Interviewer: What is the target, and which site on it are we discussing?

Designer: It is ParE, a plasmid stabilization system protein from Brevundimonas viscosa. The site is a mostly helical surface with adjoining strands, rich in alanine and arginine. Every structure here is a prediction, and every outcome is computed rather than measured.

Interviewer: The target sequence is: MTNPLPVRVLPAARVDQARLAAYLAGRSPEAAARAIDVLREAFRRLSRHPALGRPVGNARHELSVRFGGGGYVIQYRVDPDAVIVVRVFHSRERRPRF

The starting minibinder, 66 residues long, is: MPEFAERFVRLLIALVQSPPGESRRRALRELLEEVRDQLDPEAAEDLMEVIEYLLIEADEDYDFEE

In silico complex, binder last:
């Protein structure tokens, strides 16, 4: 498949992004804005390369992206017509097993 | 400003979980006013960009055309 897929961000992942950005905003509003840019770029990469992240079971993948001294982990699945972003974690957060 | 940071986190998450509509727009306006009142102009602008992304851009599917 050579065409980009739309990226859908599920409600839980939207809340995840809000939580992560709000945490940074209390320390550095600039860092929070940059973190959002990093996530937007990652979604663009997944749109063009849905298999970029590593498989983690239960039909999900994880893509790690760097930011500052750590980063984020985007947990997603690939449906026939879209990339579905299920959760977004900070790289140091514990993640559910599948 | 720990009280503002805690309040900001709580309000933003609640807004992200609420449906688009008049009630959400009103609450968003109140949050933006508080951001402008509590922070210097550069910090306020950065947070307003974050709010706009989370409440406007992220609500829509990303369609990287073609």
């Amino acid at each position: 498949m050579t065409n980009p897929l739309p990226v859908r961000v599920l409600p839980a992942a939207r809340v995840d992004q809000a939580r992560l950005a709000a945490y940074l905003a209390g320390r550095s509003p600039e860092a929070a804005a940059r973190a959002i840019d990093v996530l937007r770029e990652a979604f663009r990469r997944l749109s063009r390369h849905p298999a970029l992240g590593r498989p983690v079971g239960n039909a999900r993948h994880e893509l790690s992206v760097r930011f500052g001294g750590g980063g984020y982990v985007i947990q997603y699945r690939v449906d026939p017509d879209a990339v579905i972003v299920v959760r977004v974690f900070h790289s140091r957060e514990r993640r559910p097993r599948f | 400003m720990p009280e503002f940071a805690e309040r900001f986190v709580r309000l933003l998450i609640a807004l992200v979980q609420s449906p688009p509509g008049e009630s959400r727009r009103r609450a968003l306006r109140e949050l933006l006013e508080e951001v402008r009142d509590q922070l210097d102009p550069e910090a306020a602008e950065d947070l307003m960009e974050v709010i706009e992304y989370l409440l406007i851009e992220a609500d829509e599917d990303y369609d990287f055309e073609e």

Each trial modifies the incumbent, the best design so far. What happens with Gln17→Glu and Leu54→Glu?

Designer: These sit in the binder's first and third helices. The starting design has no reliable placement on ParE, so its contacts are unknown. The pair ranks lower, and its placement is uncertain too.

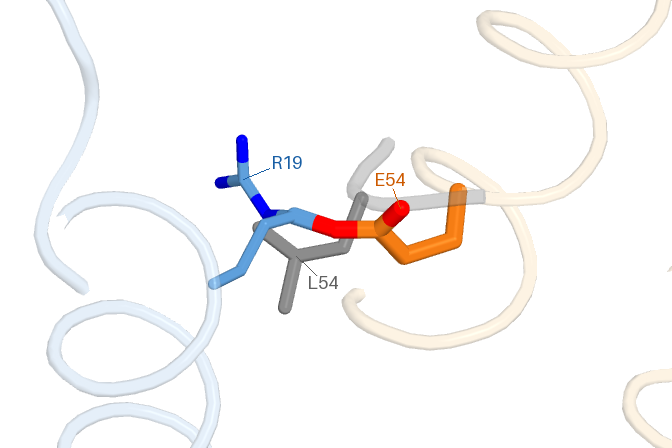
Leu54→Glu near target Arg19, with the old binder overlaid on the new pose, the old side chain gray, the new one orange and the target blue. Each close-up shows one of several predicted models, with close polar atoms joined by dashes; a bond that most other predictions lack is treated as absent in the text.

Interviewer: And Ile13→Glu alone?

Designer: This first-helix isoleucine has no assignable partners. The predicted effect is negative. Charging a hydrophobic position may cost packing, but there is no dependable pose to check.

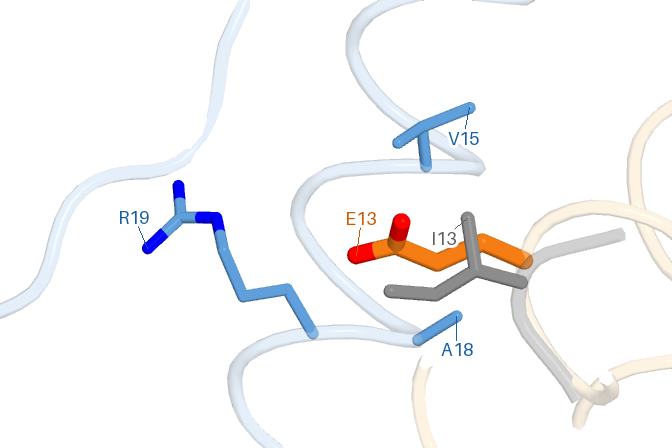
Ile13→Glu beside target Val15, Ala18 and Arg19.

Interviewer: What about Leu47→Asn with Val50→Gly?

Designer: Both lie in the third helix, with contacts unknown. The pair is expected to hurt, and docking stays unresolved. Asparagine and glycine remove hydrophobic surface and are poor helix formers, which could contribute.

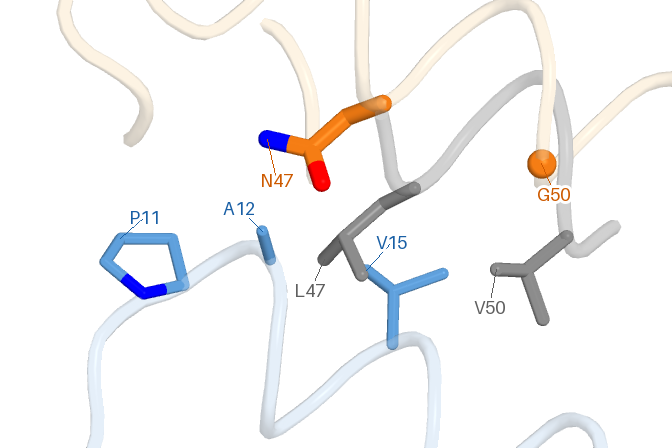
Leu47→Asn and Val50→Gly in overlay, with target Pro11, Ala12 and Val15.

Interviewer: How do Val16→Gln and Tyr62→Met fare?

Designer: The valine is in the first helix and the tyrosine in the tail, neither with known partners. The variant ranks lower, with no trustworthy contacts to explain why.

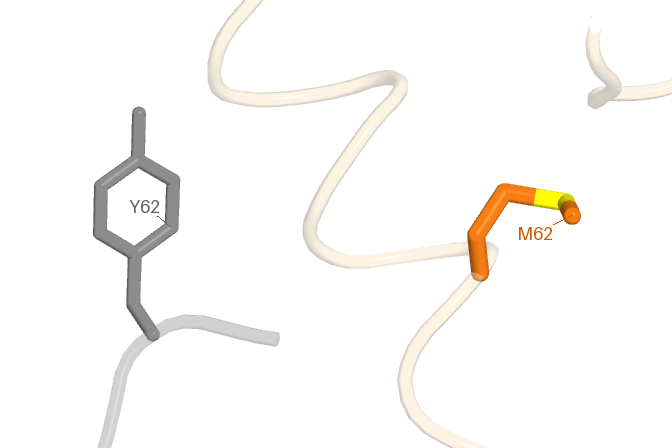
Tyr62→Met in overlay, with no target residue close enough to draw.

Interviewer: What does Glu66→Thr do?

Designer: It replaces the binder's last residue, also without known partners. The predicted effect is neutral and placement remains uncertain, so the starting design stays the incumbent.

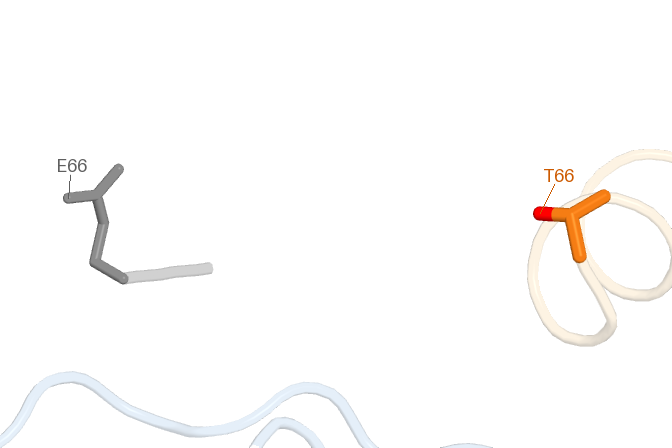
Glu66→Thr in overlay, with no target residue close enough to draw.

Interviewer: And Pro2→Thr with Val9→Tyr?

Designer: These sit in the opening loop and first helix, again with contacts unknown. The pair ranks far higher and becomes the incumbent. A defined pose emerges, with binder Tyr9 against target Arg19 and Ala22, while binder Thr2 has no lasting contact. The larger ring plausibly covers the alanine and the arginine's hydrocarbon stem, although neither change is tested alone.

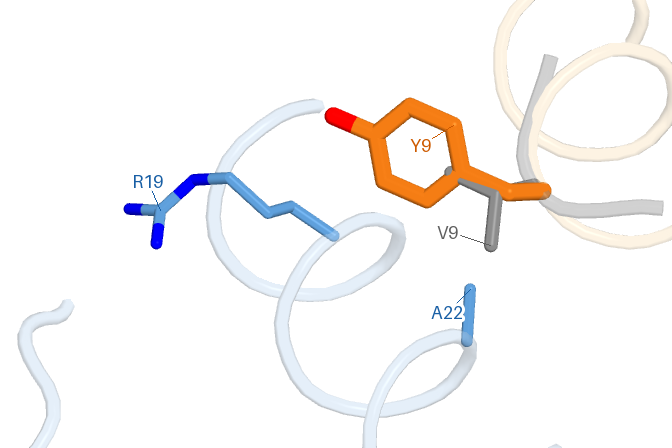
Val9→Tyr beside target Arg19 and Ala22.

Interviewer: What comes of Asp61→Phe and Phe64→Leu?

Designer: Binder Asp61, ending the third helix, forms a salt bridge with target Arg8. Phe64, in the binder's tail, rests against target Val7, Phe43, Arg44 and Ser47. The predicted effect is strongly negative, and the pose becomes unreliable. Losing the charge pair, the tail's aromatic ring or both could be responsible.

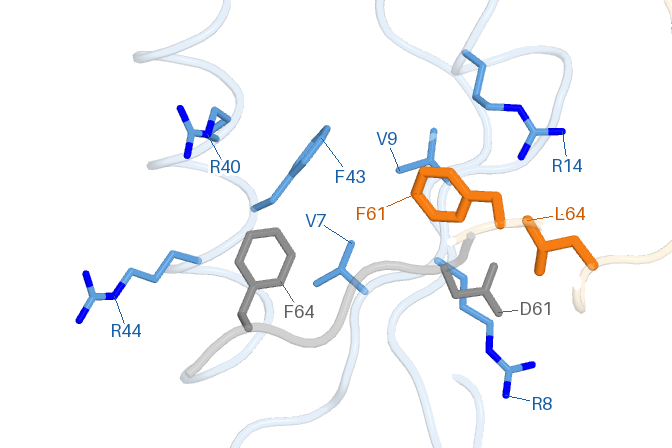
Asp61→Phe and Phe64→Leu in overlay, with target residues including Val7, Arg8, Phe43 and Arg44.

Interviewer: How about Asp46→Ile with Glu57→Met?

Designer: Both are on the binder's third helix. Asp46 touches target Pro29, Glu30 and Ala33 and hydrogen-bonds to the Glu30 backbone, while Glu57 grazes target Arg14. This variant ranks far lower. Ile46 keeps Pro29 and Glu30 but loses Ala33 and the hydrogen bond. Met57 reaches target Val9 and Phe43, with a backbone hydrogen bond to Arg14, and binder Glu49 loses its salt bridge to target Arg34. The polar losses may outweigh the added packing.

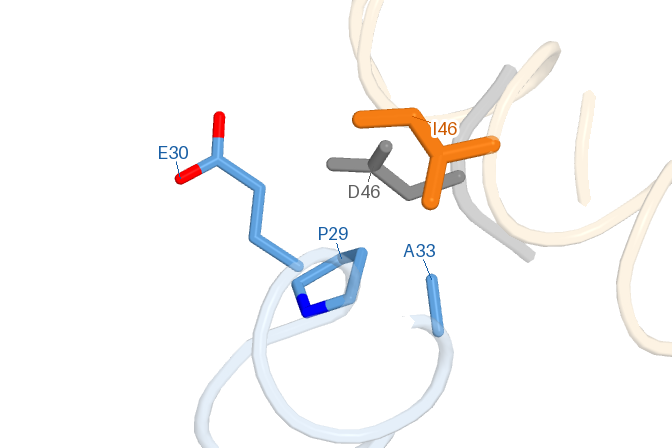
Asp46→Ile beside target Pro29, Glu30 and Ala33.

Interviewer: Suppose Asp46→Ile comes with Ile13→Phe instead?

Designer: Binder Ile13 lies against target Ala18 and Arg19, and Asp46 has that hydrogen bond to target Glu30. Together the changes are expected to hurt badly. No clear docking remains, so crowding by the ring cannot be distinguished from loss of the aspartate as a cause.

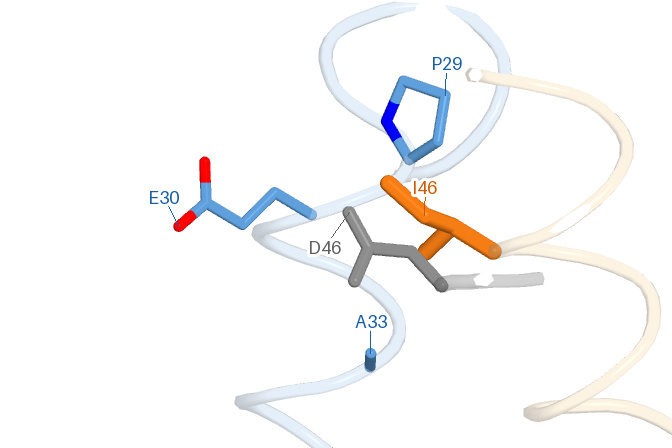
Asp46→Ile with target Pro29, Glu30 and Ala33.

Interviewer: What about Leu47→Ile and Phe64→Gly?

Designer: Binder Leu47 meets target Ala25 and Pro29, and Phe64 covers the target patch around Phe43. The design ranks far lower and has no settled placement. Glycine removes the ring entirely, while branched isoleucine may suit the helix less well; either could matter.

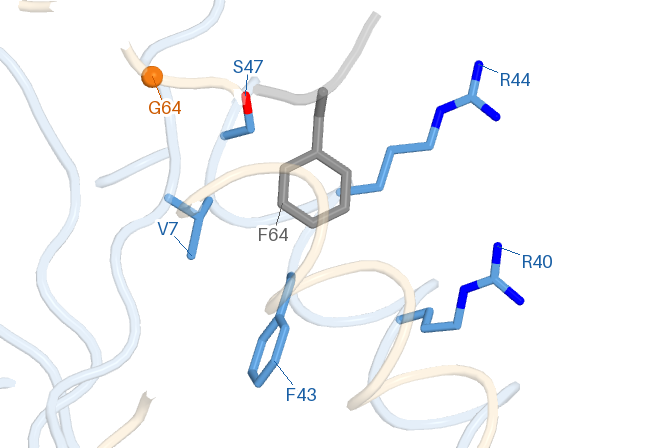
Phe64→Gly in overlay, with target Val7, Arg40, Phe43, Arg44 and Ser47.

Interviewer: And Glu57→Lys by itself?

Designer: The glutamate only brushes target Arg14. The predicted effect is strongly negative, leaving no reliable pose. A positive charge is probably unwelcome near this arginine-rich surface, since electrostatic repulsion does not require close packing.

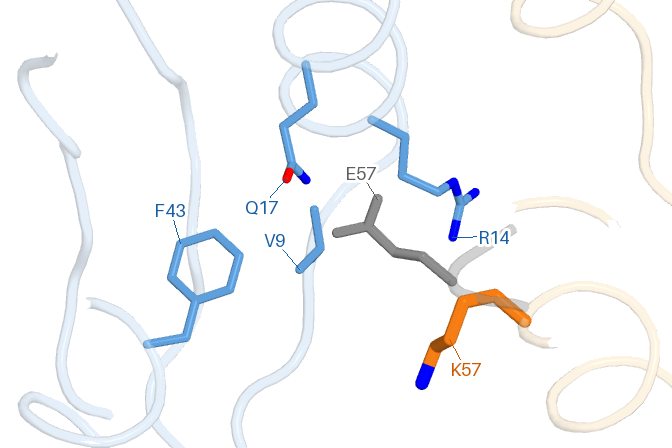
Glu57→Lys in overlay, with target Val9, Arg14, Gln17 and Phe43.

Interviewer: What does Asp61→Asn do?

Designer: It replaces the aspartate that pairs with target Arg8. The result ranks far higher and is the new incumbent. The pose shifts, and Asn61 nestles against target Arg8, Val9 and Arg14. It hydrogen-bonds to Arg8 and the Val9 backbone, while its own backbone bonds to Arg14. Binder Asp63 now forms a salt bridge with Arg8, binder Leu54 reaches target Ile36, and binder Ile13 moves onto target Val15. The likely advantage is that an amide both donates and accepts hydrogen bonds, which suits a strand's backbone.

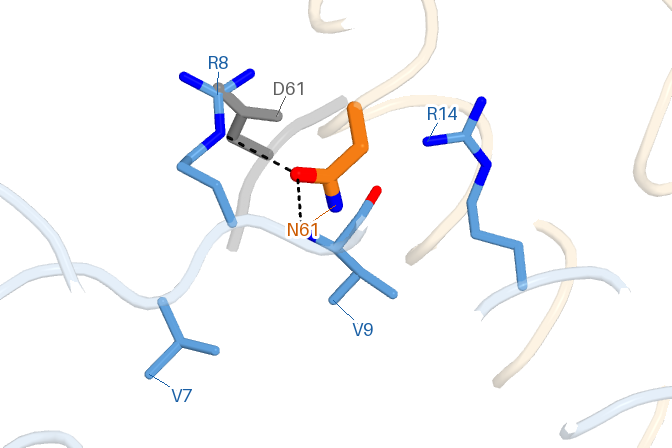
Asp61→Asn beside target Val7, Arg8, Val9 and Arg14.

Interviewer: How does Pro19→Arg fare?

Designer: This proline, in the loop after the binder's first helix, has no persistent target contact. The change is expected to hurt greatly. The arginine finds no steady partner either, yet binder Asn61 loses its hydrogen bonds to target Arg8 and Arg14, and binder Leu54 leaves target Ile36. Local contacts do not explain this; perhaps proline's rigidity helps position the helices.

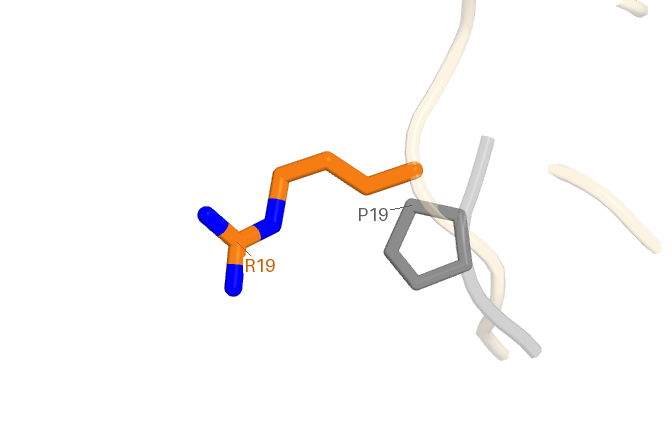
Pro19→Arg, with no target residue close enough to draw.

Interviewer: And Ala5→Gly with Ala58→Pro?

Designer: Ala5, in the binder's first helix, skims target Gly26, and Ala58, in its third, skims target Arg14. The pair ranks far lower. Gly5 keeps its light contact and Pro58 presses on Arg14, but binder Leu54 and Glu57 lose target Ile36 and Val9, respectively. Proline may distort the helix, though this trial does not isolate it.

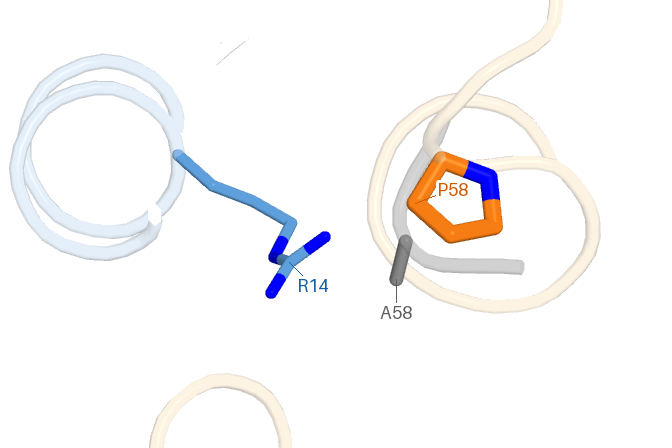
Ala58→Pro beside target Arg14.

Interviewer: What happens with Ala43→Lys and Leu54→Phe?

Designer: On the binder's third helix, Ala43 touches target Pro29, and Leu54 touches target Gln17, Ala18 and Ile36. The predicted effect is negative. Lys43 retains Pro29, Phe54 trades Ile36 for target Ala21, and binder Asn61 loses its bond to the target Val9 backbone. The ring may be too bulky here, although the lysine could contribute.

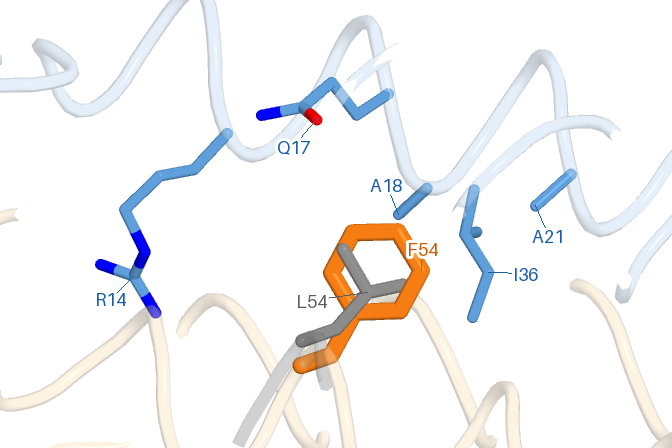
Leu54→Phe among target Arg14, Gln17, Ala18, Ala21 and Ile36.

Interviewer: What about Asp46→Ile on its own?

Designer: The aspartate still touches target Pro29, Glu30 and Ala33 and bonds to the Glu30 backbone. Alone, the change ranks far lower. The pose shifts, and Ile46 loses both Ala33 and the hydrogen bond. Aspartate probably suits the exposed backbone at the start of this target helix, where isoleucine's side chain cannot accept a hydrogen bond.

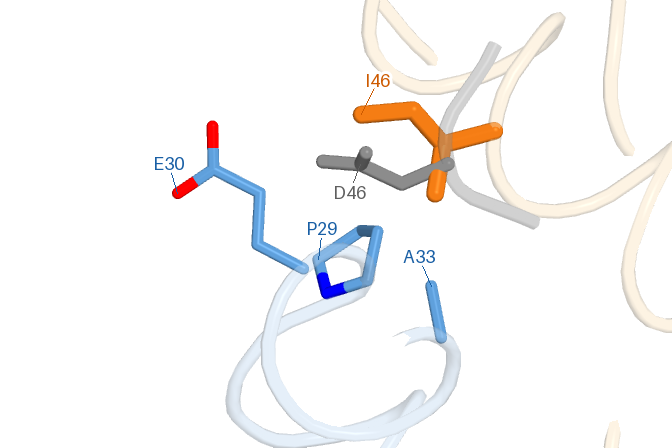
Asp46→Ile next to target Pro29, Glu30 and Ala33.

Interviewer: And Ala5→Gly with Val16→Leu?

Designer: Binder Ala5 grazes target Gly26, and binder Val16 rests on target Ala18. The pair is expected to help and becomes the incumbent. Gly5 lightly touches target Ala22 and Gly26, while Leu16 only brushes Ala18. Binder Met1 now settles on target Ala22 and Tyr23, and binder Thr2 on Gly26, though some contacts go, including binder Asp46's hydrogen bond. Glycine may let the binder's amino terminus approach more closely, but neither change can take sole credit.

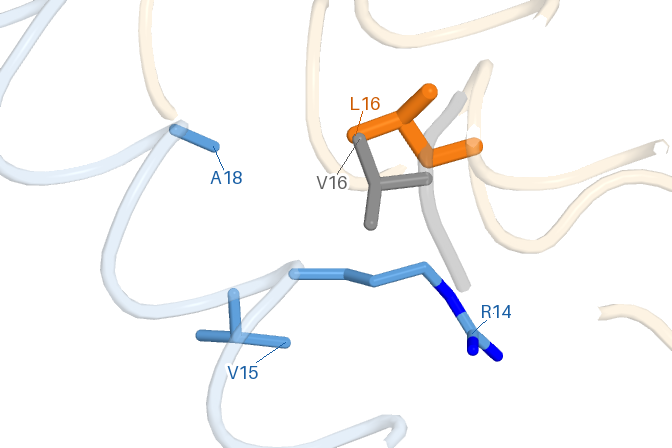
Val16→Leu beside target Arg14, Val15 and Ala18.

Interviewer: Which design ranks highest overall?

Designer: The one carrying Pro2→Thr, Ala5→Gly, Val9→Tyr, Val16→Leu and Asp61→Asn. It ranks far higher than the start, and its interface is predicted with confidence.

Its sequence is: MTEFGERFYRLLIALLQSPPGESRRRALRELLEEVRDQLDPEAAEDLMEVIEYLLIEADENYDFEE

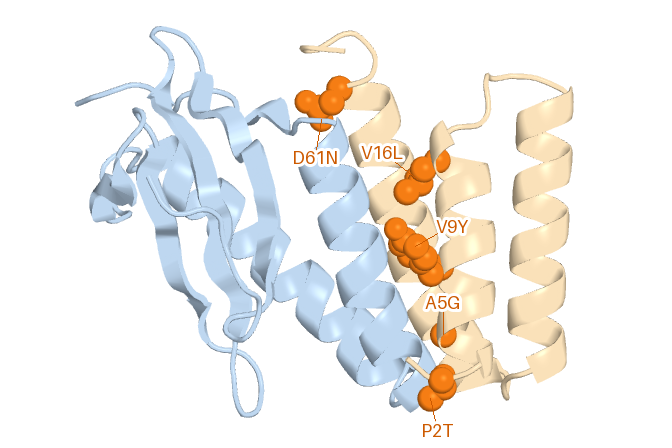
The whole final complex, with the target pale blue, the binder pale orange and side chains that differ from the start as orange spheres.

Interviewer: So what does this target want from a binder?

Designer: The predictions favor hydrophobic packing over ParE's helices, with polar contacts alongside. In the binder's first helix, Phe8, Tyr9, Leu12 and Ile13 cover the target face from Val15 to Ala25. In its third, Leu47, Val50, Tyr53 and Leu54 span target residues including Pro29, Ala33 and Ile36. The tail's Phe64 ends up against target Arg8, Leu10 and Ile84.

Single changes give the clearest advice. At binder position 61, the predictions favor an amide that bonds to target Arg8 and the Val9 backbone. At 57 they prefer glutamate, which in the final design hydrogen-bonds to target Gln17, over lysine. At 46 they prefer aspartate to isoleucine, although its hydrogen bond is absent from the final design. They also favor keeping binder Pro19 and avoiding glutamate at 13. Less certainly, because the changes come in pairs, they disfavor proline or glycine within the third helix, a bulky ring at 54 and loss of the ring at 64.